Scientist: What surface does this binder cover? It is a 66-residue minibinder against a homolog of 4-carboxymuconolactone decarboxylase from the Terrabacteria group.

Target: MRRAASLKTTAPQPQHHTEGESMTEETKKNESLAEAMDTAYDAGIEMRRAVMGDDFVDAALERNAGKDGEELQKHISATVWGSIWNRPGLEKRDRSLLNIGMLVALRATGELRGHVRGGLRNGLTREEITEAVLHTAGYCGAPAALSAMKVVQEVLEEVLGPKES

Starting binder: SLEDLSDEELAAAFLQAAADLAADPSGTNRERFRRVRDEIRRRIRAGGASPALQRFLVDVYERLLN

Predicted complex (target, then binder):
Amino acid sequence: MRRAASLKTTAPQPQHHTEGESMTEETKKNESLAEAMDTAYDAGIEMRRAVMGDDFVDAALERNAGKDGEELQKHISATVWGSIWNRPGLEKRDRSLLNIGMLVALRATGELRGHVRGGLRNGLTREEITEAVLHTAGYCGAPAALSAMKVVQEVLEEVLGPKES
Amino acid sequence: SLEDLSDEELAAAFLQAAADLAADPSGTNRERFRRVRDEIRRRIRAGGASPALQRFLVDVYERLLN
Repeated sequence: MRRAASLKTTAPQPQHHTEGESMTEETKKNESLAEAMDTAYDAGIEMRRAVMGDDFVDAALERNAGKDGEELQKHISATVWGSIWNRPGLEKRDRSLLNIGMLVALRATGELRGHVRGGLRNGLTREEITEAVLHTAGYCGAPAALSAMKVVQEVLEEVLGPKES
Repeated sequence: SLEDLSDEELAAAFLQAAADLAADPSGTNRERFRRVRDEIRRRIRAGGASPALQRFLVDVYERLLN
């Protein structure tokens, strides 16, 4: 942080650490940020398991362990799951419903399959999920909604069986 | 009968029926598994399943995909 300077050009600031034992202000800040991110990551994994299930999370972690995508997965776990999903302003089920709508618009069918199952885990019904996809036709266009409904139907049939007549 | 089981008892019955079917894939064990599965699905569709039972069924099918 900059200090306000008076009429003179320098105010001595003994900000130096002694060699070998002292930590700089930058080092302490970096360690504090790392600790905060570790805390957010742990909270994020806990939330992701609550929403998506242990098997889902274990598979995702295993798939990315030691690979190019590992740091991206850690970032998403810390920020999306650890910060955003832990906010009190929407219930888990409502966040799942919102995600389903956004994934329709993005045409992200792989992520959509996961979040349809996560939505069921969060208490969404078959009817709520299909109604949400129907809703997107008016805002995202019929082709996106039709493609999404095909994926949604597959997941719902896998878990709940054929639609009852 | 299955209708009289609590959601917790029904989930336990599902796991037992799945284990029995894996050990002995007889027609009897397939039918028992199907009846337990269908009762869980019925409760979810009717809106009478606990949140835990709904999570349980989703988690079972997540394992089957892996």

Colleague: It covers parts of three target helices and adjoining loops: one stretch around Asp55 and Phe56, another bearing Arg117, Leu120 and Arg121, and a third ending near Glu158, Val159 and Leu160. The binder meets them with its second and third helices. All structures and outcomes here are a model's predictions, plausible but unverified by measurement. Each trial makes swaps in the binder and is compared with the parent sequence, the best design so far.

Scientist: If we swap in Arg41→Leu/Arg45→Met, does the binder hold the target any differently?

Colleague: Yes, its predicted hold is far weaker, so we keep the parent sequence. From helix 2, Arg41 hydrogen-bonds to the backbone of target Glu158, Val159 and Leu160. Arg45 bonds to the backbone of Leu160 and Pro162 and forms a salt bridge with Glu164. Neither greasy replacement can do this, and the variant has no reliable placement. This trial cannot apportion the blame.

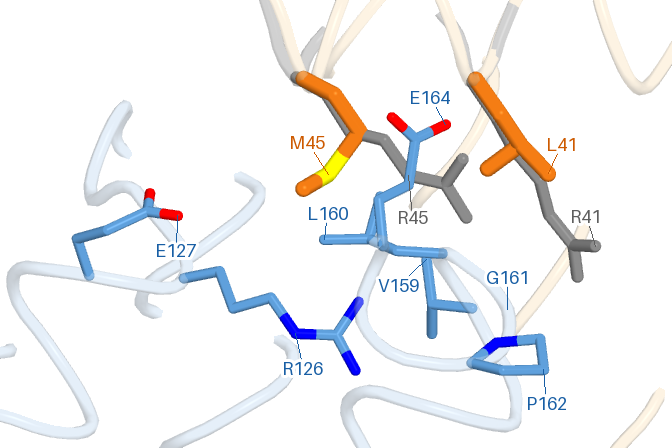
Arg41→Leu/Arg45→Met laid onto the parent's pose near target Val159, Leu160 and Glu164, with old side chains gray, new ones orange and target residues blue. The close-ups each come from a single predicted structure, whose polar contacts are dashed; the text counts only contacts that most of the models share.

Scientist: In short, what is the expected effect of Phe33→Tyr/Tyr61→His?

Colleague: It is expected to enhance binding, and becomes the parent sequence. Position 33, in helix 2, makes no lasting target contact either way. In helix 3, His61 rests against target Glu158 and Val159 as tyrosine did. Binder Arg41 gains contact with Gly161, while Gln54 stops packing against Leu120. The smaller ring may let the binder settle differently, but neither swap can claim the credit alone.

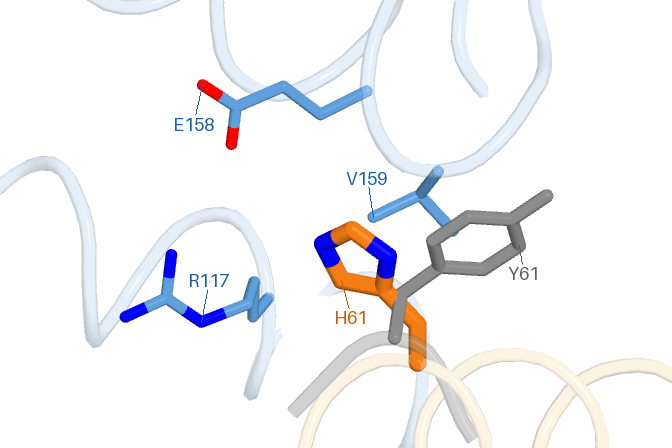
Tyr61→His with target Arg117, Glu158 and Val159.

Scientist: How does Arg45→Lys/Arg63→Gln look for binding?

Colleague: Very poor in the prediction, so it is dropped. Lys45 trades the salt bridge with target Glu164 for a hydrogen bond to Ser165's backbone. In helix 3, Arg63 pairs with target Asp55 in the current parent sequence; Gln63 still touches it and hydrogen-bonds to it, but carries no charge. Losing either salt bridge could be responsible.

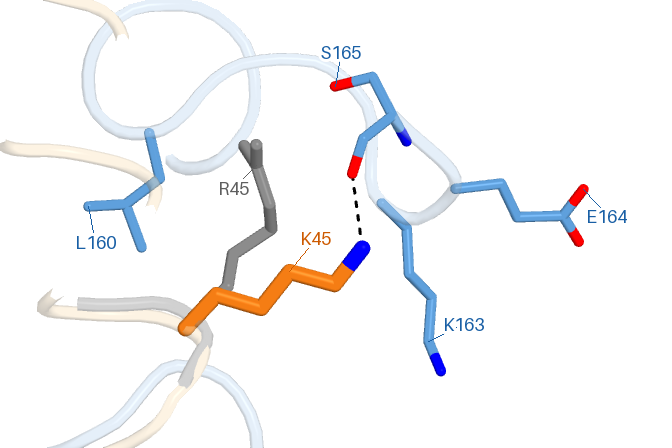
Arg45→Lys with target Leu160, Lys163, Glu164 and Ser165.

Scientist: Does Glu31→Ala change the binder's hold?

Colleague: Not really; the predicted hold is as before, and the parent sequence stays. This helix 2 position has no stable target contact with either side chain. Binder Arg45 loses its salt bridge to Glu164, which hints that this pairing is dispensable.

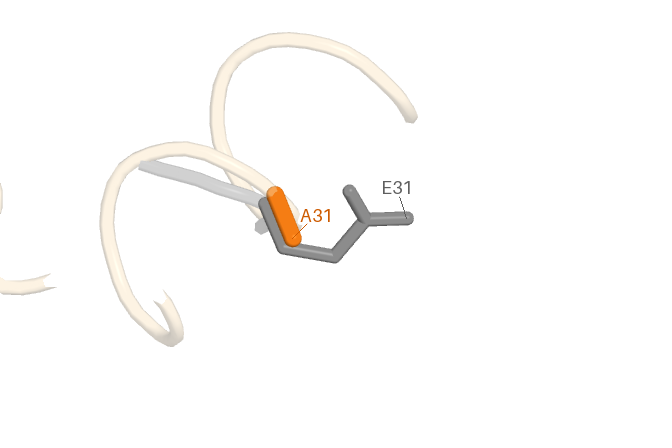
Glu31→Ala, with no target residue close enough to draw.

Scientist: What should we expect from Asp24→Glu?

Colleague: No appreciable effect on predicted binding, so Asp24 stays. The swap lengthens an acidic side chain in a binder loop, and neither version engages the target.

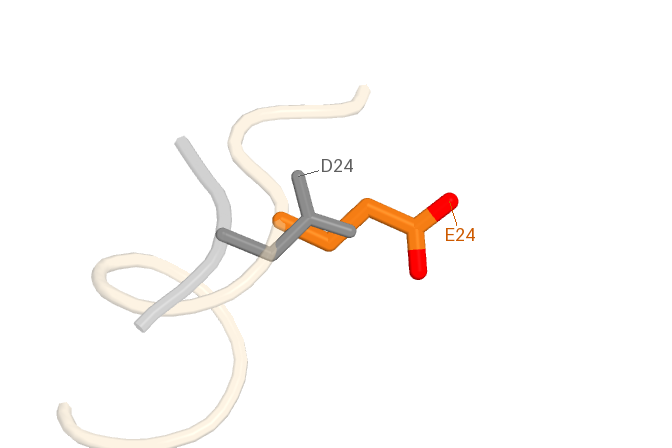
Asp24→Glu, with no target residue near enough to show.

Scientist: How does Glu62→Asp/Asn66→Tyr look?

Colleague: Unremarkable: predicted binding is about unchanged, and neither swap is kept. The shorter Asp62, in helix 3, preserves the salt bridge to target Arg117 but gives up packing against Asp55 and Phe56. At the binder's tip, where asparagine had no steady partner, Tyr66 covers those two residues and Ala59. The gain may offset the loss.

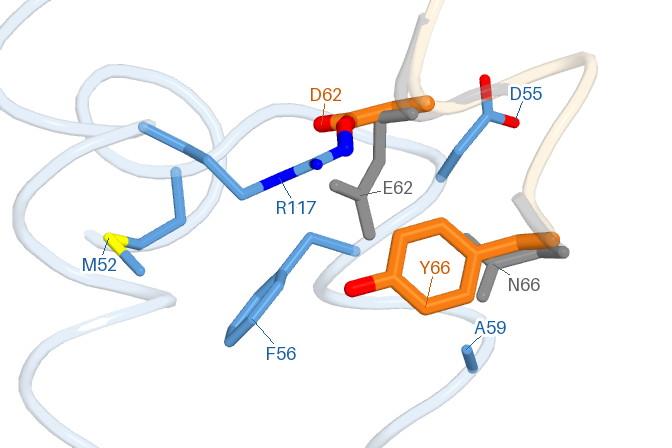
Glu62→Asp/Asn66→Tyr with target Asp55, Phe56, Ala59 and Arg117.

Scientist: With Arg45→Met/Leu65→Phe, does it hold on any differently?

Colleague: Yes, it is predicted to hold less well, and we leave both swaps behind. Met45 loses target Glu164 and only grazes Arg126 and Leu160. In helix 3, Leu65 brushed target Arg117, whereas Phe65 finds no regular partner. Binder His61 gains a hydrogen bond to Glu158's backbone, but Arg41 loses its bond to Leu160 and its contact with Gly161. That disturbance may be the cost, though either swap could cause it.

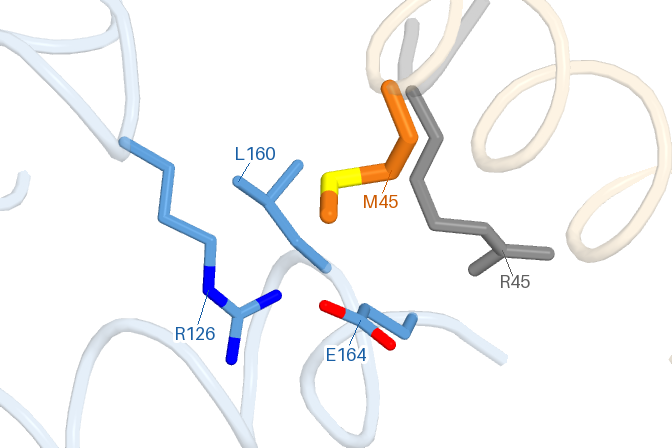
Arg45→Met with target Arg126, Leu160 and Glu164.

Scientist: What is the expected effect of Arg63→Lys/Asn66→Asp?

Colleague: It is expected to diminish binding, so the parent sequence stands. Lys63 is still positive, yet loses both the packing and the salt bridge with target Asp55, perhaps for want of arginine's reach and broad tip. Asp66, like asparagine, makes no lasting contact, but its added charge could also contribute.

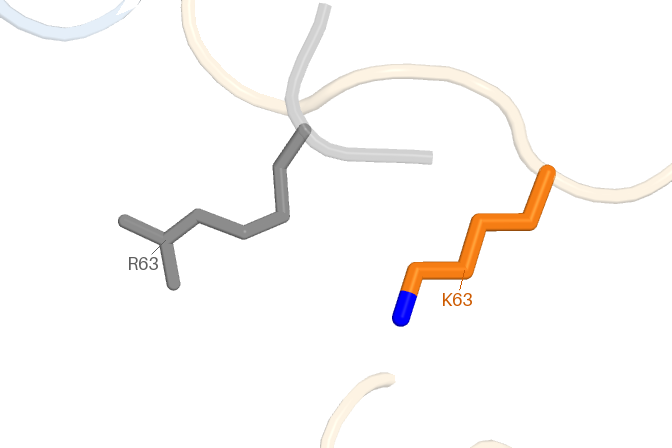
Arg63→Lys, with the old binder laid onto the new pose and no target residue close enough to draw.

Scientist: How does Arg55→Leu/Asn66→Asp look?

Colleague: Predicted binding deteriorates sharply, and the pair is dropped. Binder Arg55, in helix 3, lies against target Arg121 despite their like charges. Leucine keeps that contact and removes the repulsion, Asp66 again has no partner, and binder His61 gains a bond to Glu158's backbone. The contacts don't explain the decline. Asp66 is shared with the previous trial, so we cannot simply blame leucine.

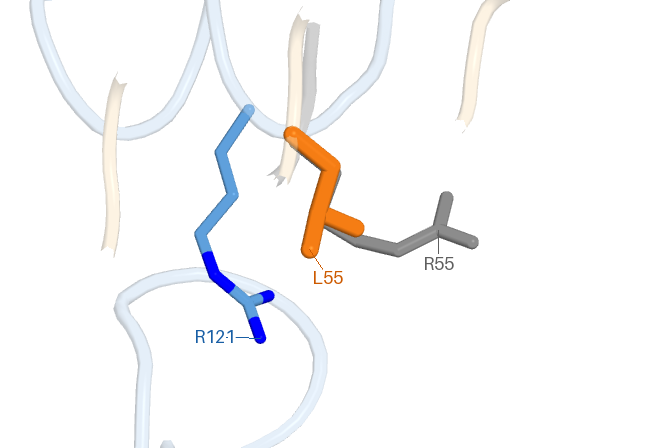
Arg55→Leu with target Arg121.

Scientist: If we swap in Arg41→Trp alone, does the hold change?

Colleague: Yes, the predicted hold weakens greatly, so Arg41 stays. Arginine offers several hydrogen-bond donors to the backbone of target Glu158, Val159 and Leu160, where a helix ends and leaves carbonyl oxygens exposed. Tryptophan has one donor on a bulky, rigid ring, probably a poor match, and no dependable binding arrangement emerges.

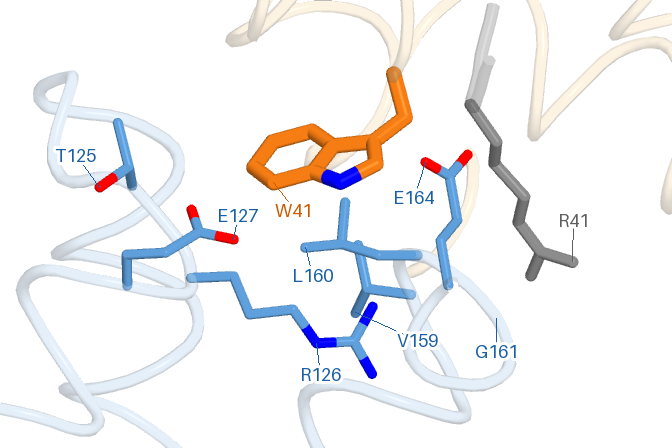
Arg41→Trp with target Arg126, Val159, Leu160 and Gly161.

Scientist: And the expected effect of Leu15→Glu/Arg45→Ala?

Colleague: It is expected to enhance binding, and both swaps join the parent sequence. Position 15, in helix 1, has no steady target contact before or after. Ala45 gives up the packing and salt bridge with target Glu164, so the design evidently can do without them. The contacts don't account for the gain, and it could come from either swap.

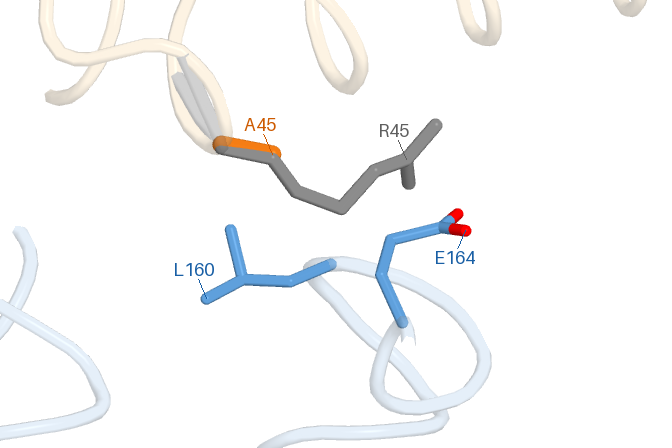
Arg45→Ala with target Leu160 and Glu164.

Scientist: How does Arg41→Lys look?

Colleague: Very poor for predicted binding, and it is not kept. The variant cannot be placed on the target with confidence. Lysine preserves the charge, but its single amino group probably cannot span the backbone of target Glu158, Val159 and Leu160 as arginine's flat guanidinium group does.

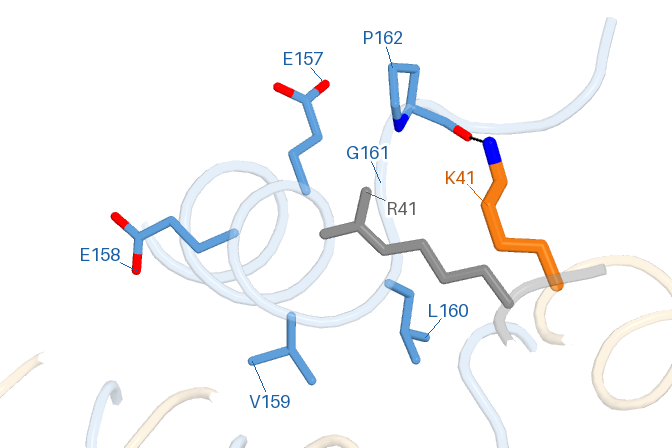
Arg41→Lys with target Glu158, Val159, Leu160 and Gly161.

Scientist: Does Arg41→Phe alter the hold?

Colleague: Yes, it is predicted to be far weaker, again without a trustworthy placement, and Arg41 remains. A phenyl ring could in principle replace arginine's packing against target Leu160 and Gly161, but supplies none of its hydrogen bonds. Taken together, the swaps here suggest that neither bulk nor charge is enough.

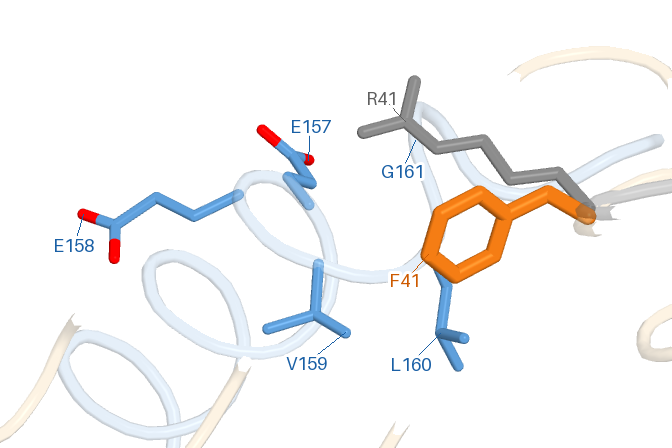
Arg41→Phe laid onto the parent's pose, with target Glu158, Val159, Leu160 and Gly161.

Scientist: What do we expect of Ile44→Asn?

Colleague: It is expected to diminish binding greatly, so it is dropped. Ile44, in helix 2, packs against target Leu160, which asparagine only skims. New contacts from binder Asp59 to Arg121 and Asn66 to Ala59 don't compensate. A polar amide probably suits this greasy spot badly, and asparagine is also a poor helix former.

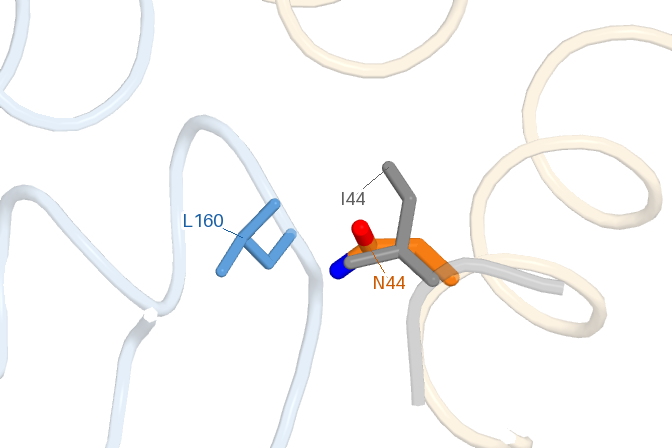
Ile44→Asn with target Leu160.

Scientist: How does Arg55→Lys look?

Colleague: Unremarkable, with predicted binding about the same, so the parent sequence stays. Lys55 lies against target Arg121 with the same like-charge pairing, and binder Asp59 adds packing against that arginine. Either long, positive side chain seems acceptable here.

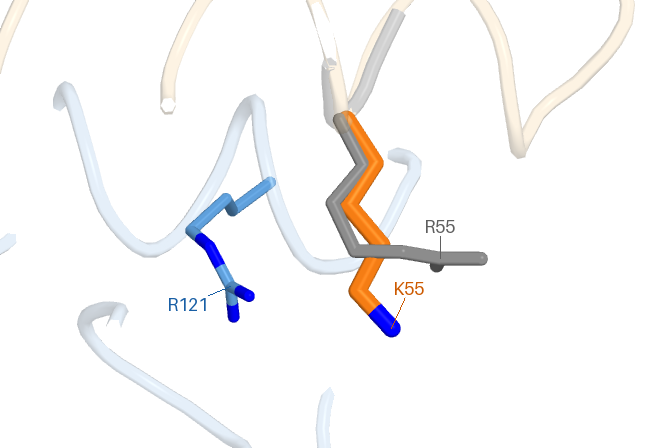
Arg55→Lys with target Arg121.

Scientist: With Arg63→Asp, does the binder hold any differently?

Colleague: Yes, it loses much of its predicted hold, and Arg63 is retained. The variant has no convincing position on the target. The swap replaces the salt-bridge partner of target Asp55 with another negative charge, plausibly turning attraction into repulsion.

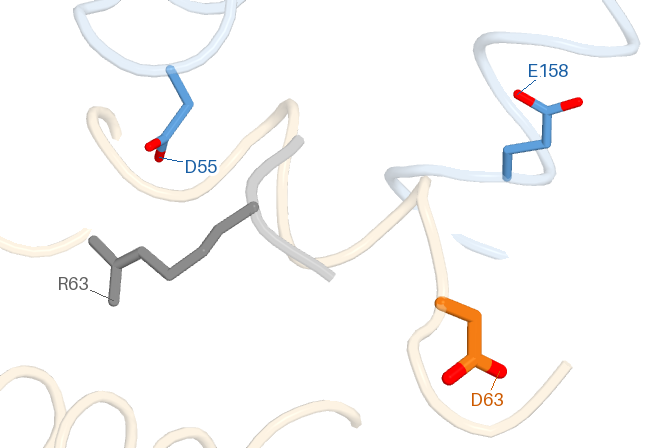
Arg63→Asp laid onto the parent's pose, with target Asp55 and Glu158.

Scientist: What is the expected effect of Ile44→Val?

Colleague: Essentially none is expected, and Ile44 stays. Valine, one carbon shorter, makes only glancing contact with target Leu160. So did asparagine, which fared far worse, suggesting that nonpolar character matters more here than snug contact.

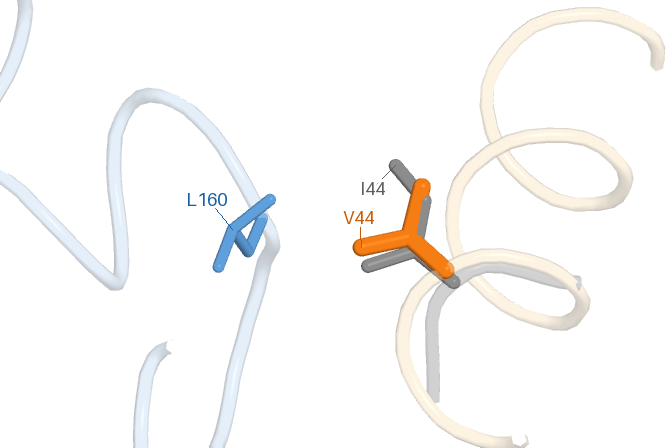
Ile44→Val with target Leu160.

Scientist: How does Arg63→Ile look?

Colleague: Predicted binding deteriorates badly, so we keep the parent sequence. Isoleucine still packs against target Asp55 but cannot form the salt bridge. Every replacement tried at 63 loses that bridge, and this lone swap suggests that touching Asp55 is no substitute.

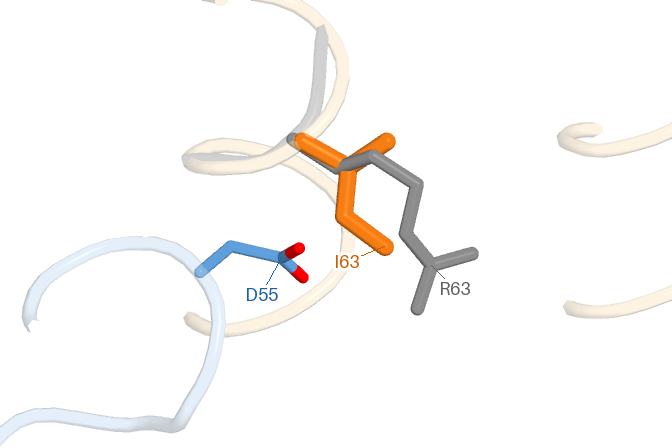
Arg63→Ile with target Asp55.

Scientist: If we swap in Phe56→Leu on the binder, does its hold change?

Colleague: Yes, it is predicted to hold on better, and this becomes the parent sequence. Neither side chain at this helix 3 position has a persistent target contact, so the interface doesn't explain the gain. Leucine might fit the binder's own fold better, but that is conjecture.

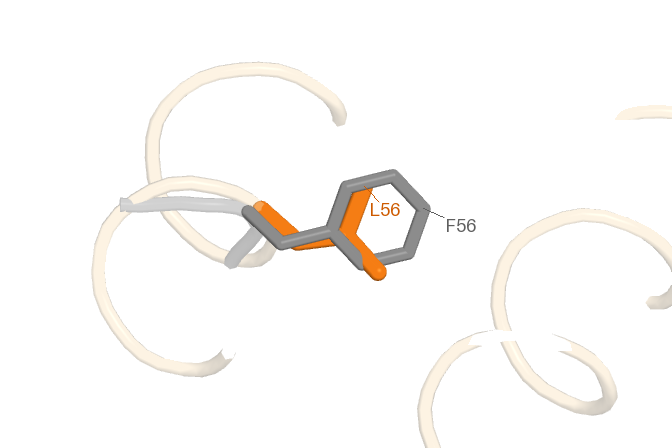
Binder Phe56→Leu, with no target residue close enough to draw.

Scientist: Which design is best overall?

Colleague: The one carrying Leu15→Glu/Phe33→Tyr/Arg45→Ala/Phe56→Leu/Tyr61→His. It is predicted to bind far better than the starting design, with a confidently modelled interface.

Final binder: SLEDLSDEELAAAFEQAAADLAADPSGTNRERYRRVRDEIRRRIAAGGASPALQRLLVDVHERLLN

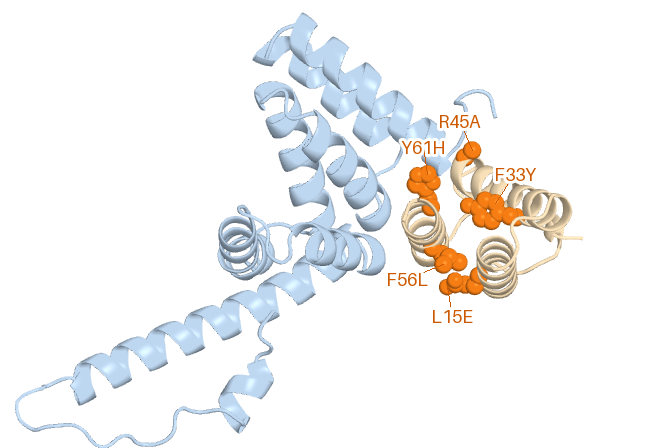
The whole final complex, with the target pale blue, the binder pale orange and side chains that differ from the start as orange spheres.

Scientist: So what does this target want from a binder?

Colleague: The predictions favor two arginines: binder Arg41, hydrogen-bonding to the backbone of target Glu158, Val159 and Leu160, and binder Arg63, pairing with target Asp55. They also favor a nonpolar residue at 44, isoleucine or valine, beside target Leu160.

Helix 3 supplies the rest of the modelled interface. Binder Leu57 and His61 lie against target Val159, and Val58 against Arg117, Leu120 and Arg121. Acidic Asp59 and Glu62 pair with target Arg121 and Arg117, while Gln54 bonds to the backbone of Leu120 and Leu124. Positions 54, 57, 58 and 59 are never varied, so their preferences are untested. Binder position 55 accepts arginine or lysine, and 45 can be as small as alanine.

The predictions argue against replacing Arg41 or Arg63, even with lysine, and against asparagine at 44. Aspartate at 66 is suspect, though never tried alone. Positions away from the target deserve attention too, since every predicted improvement includes a swap that makes no steady contact with it.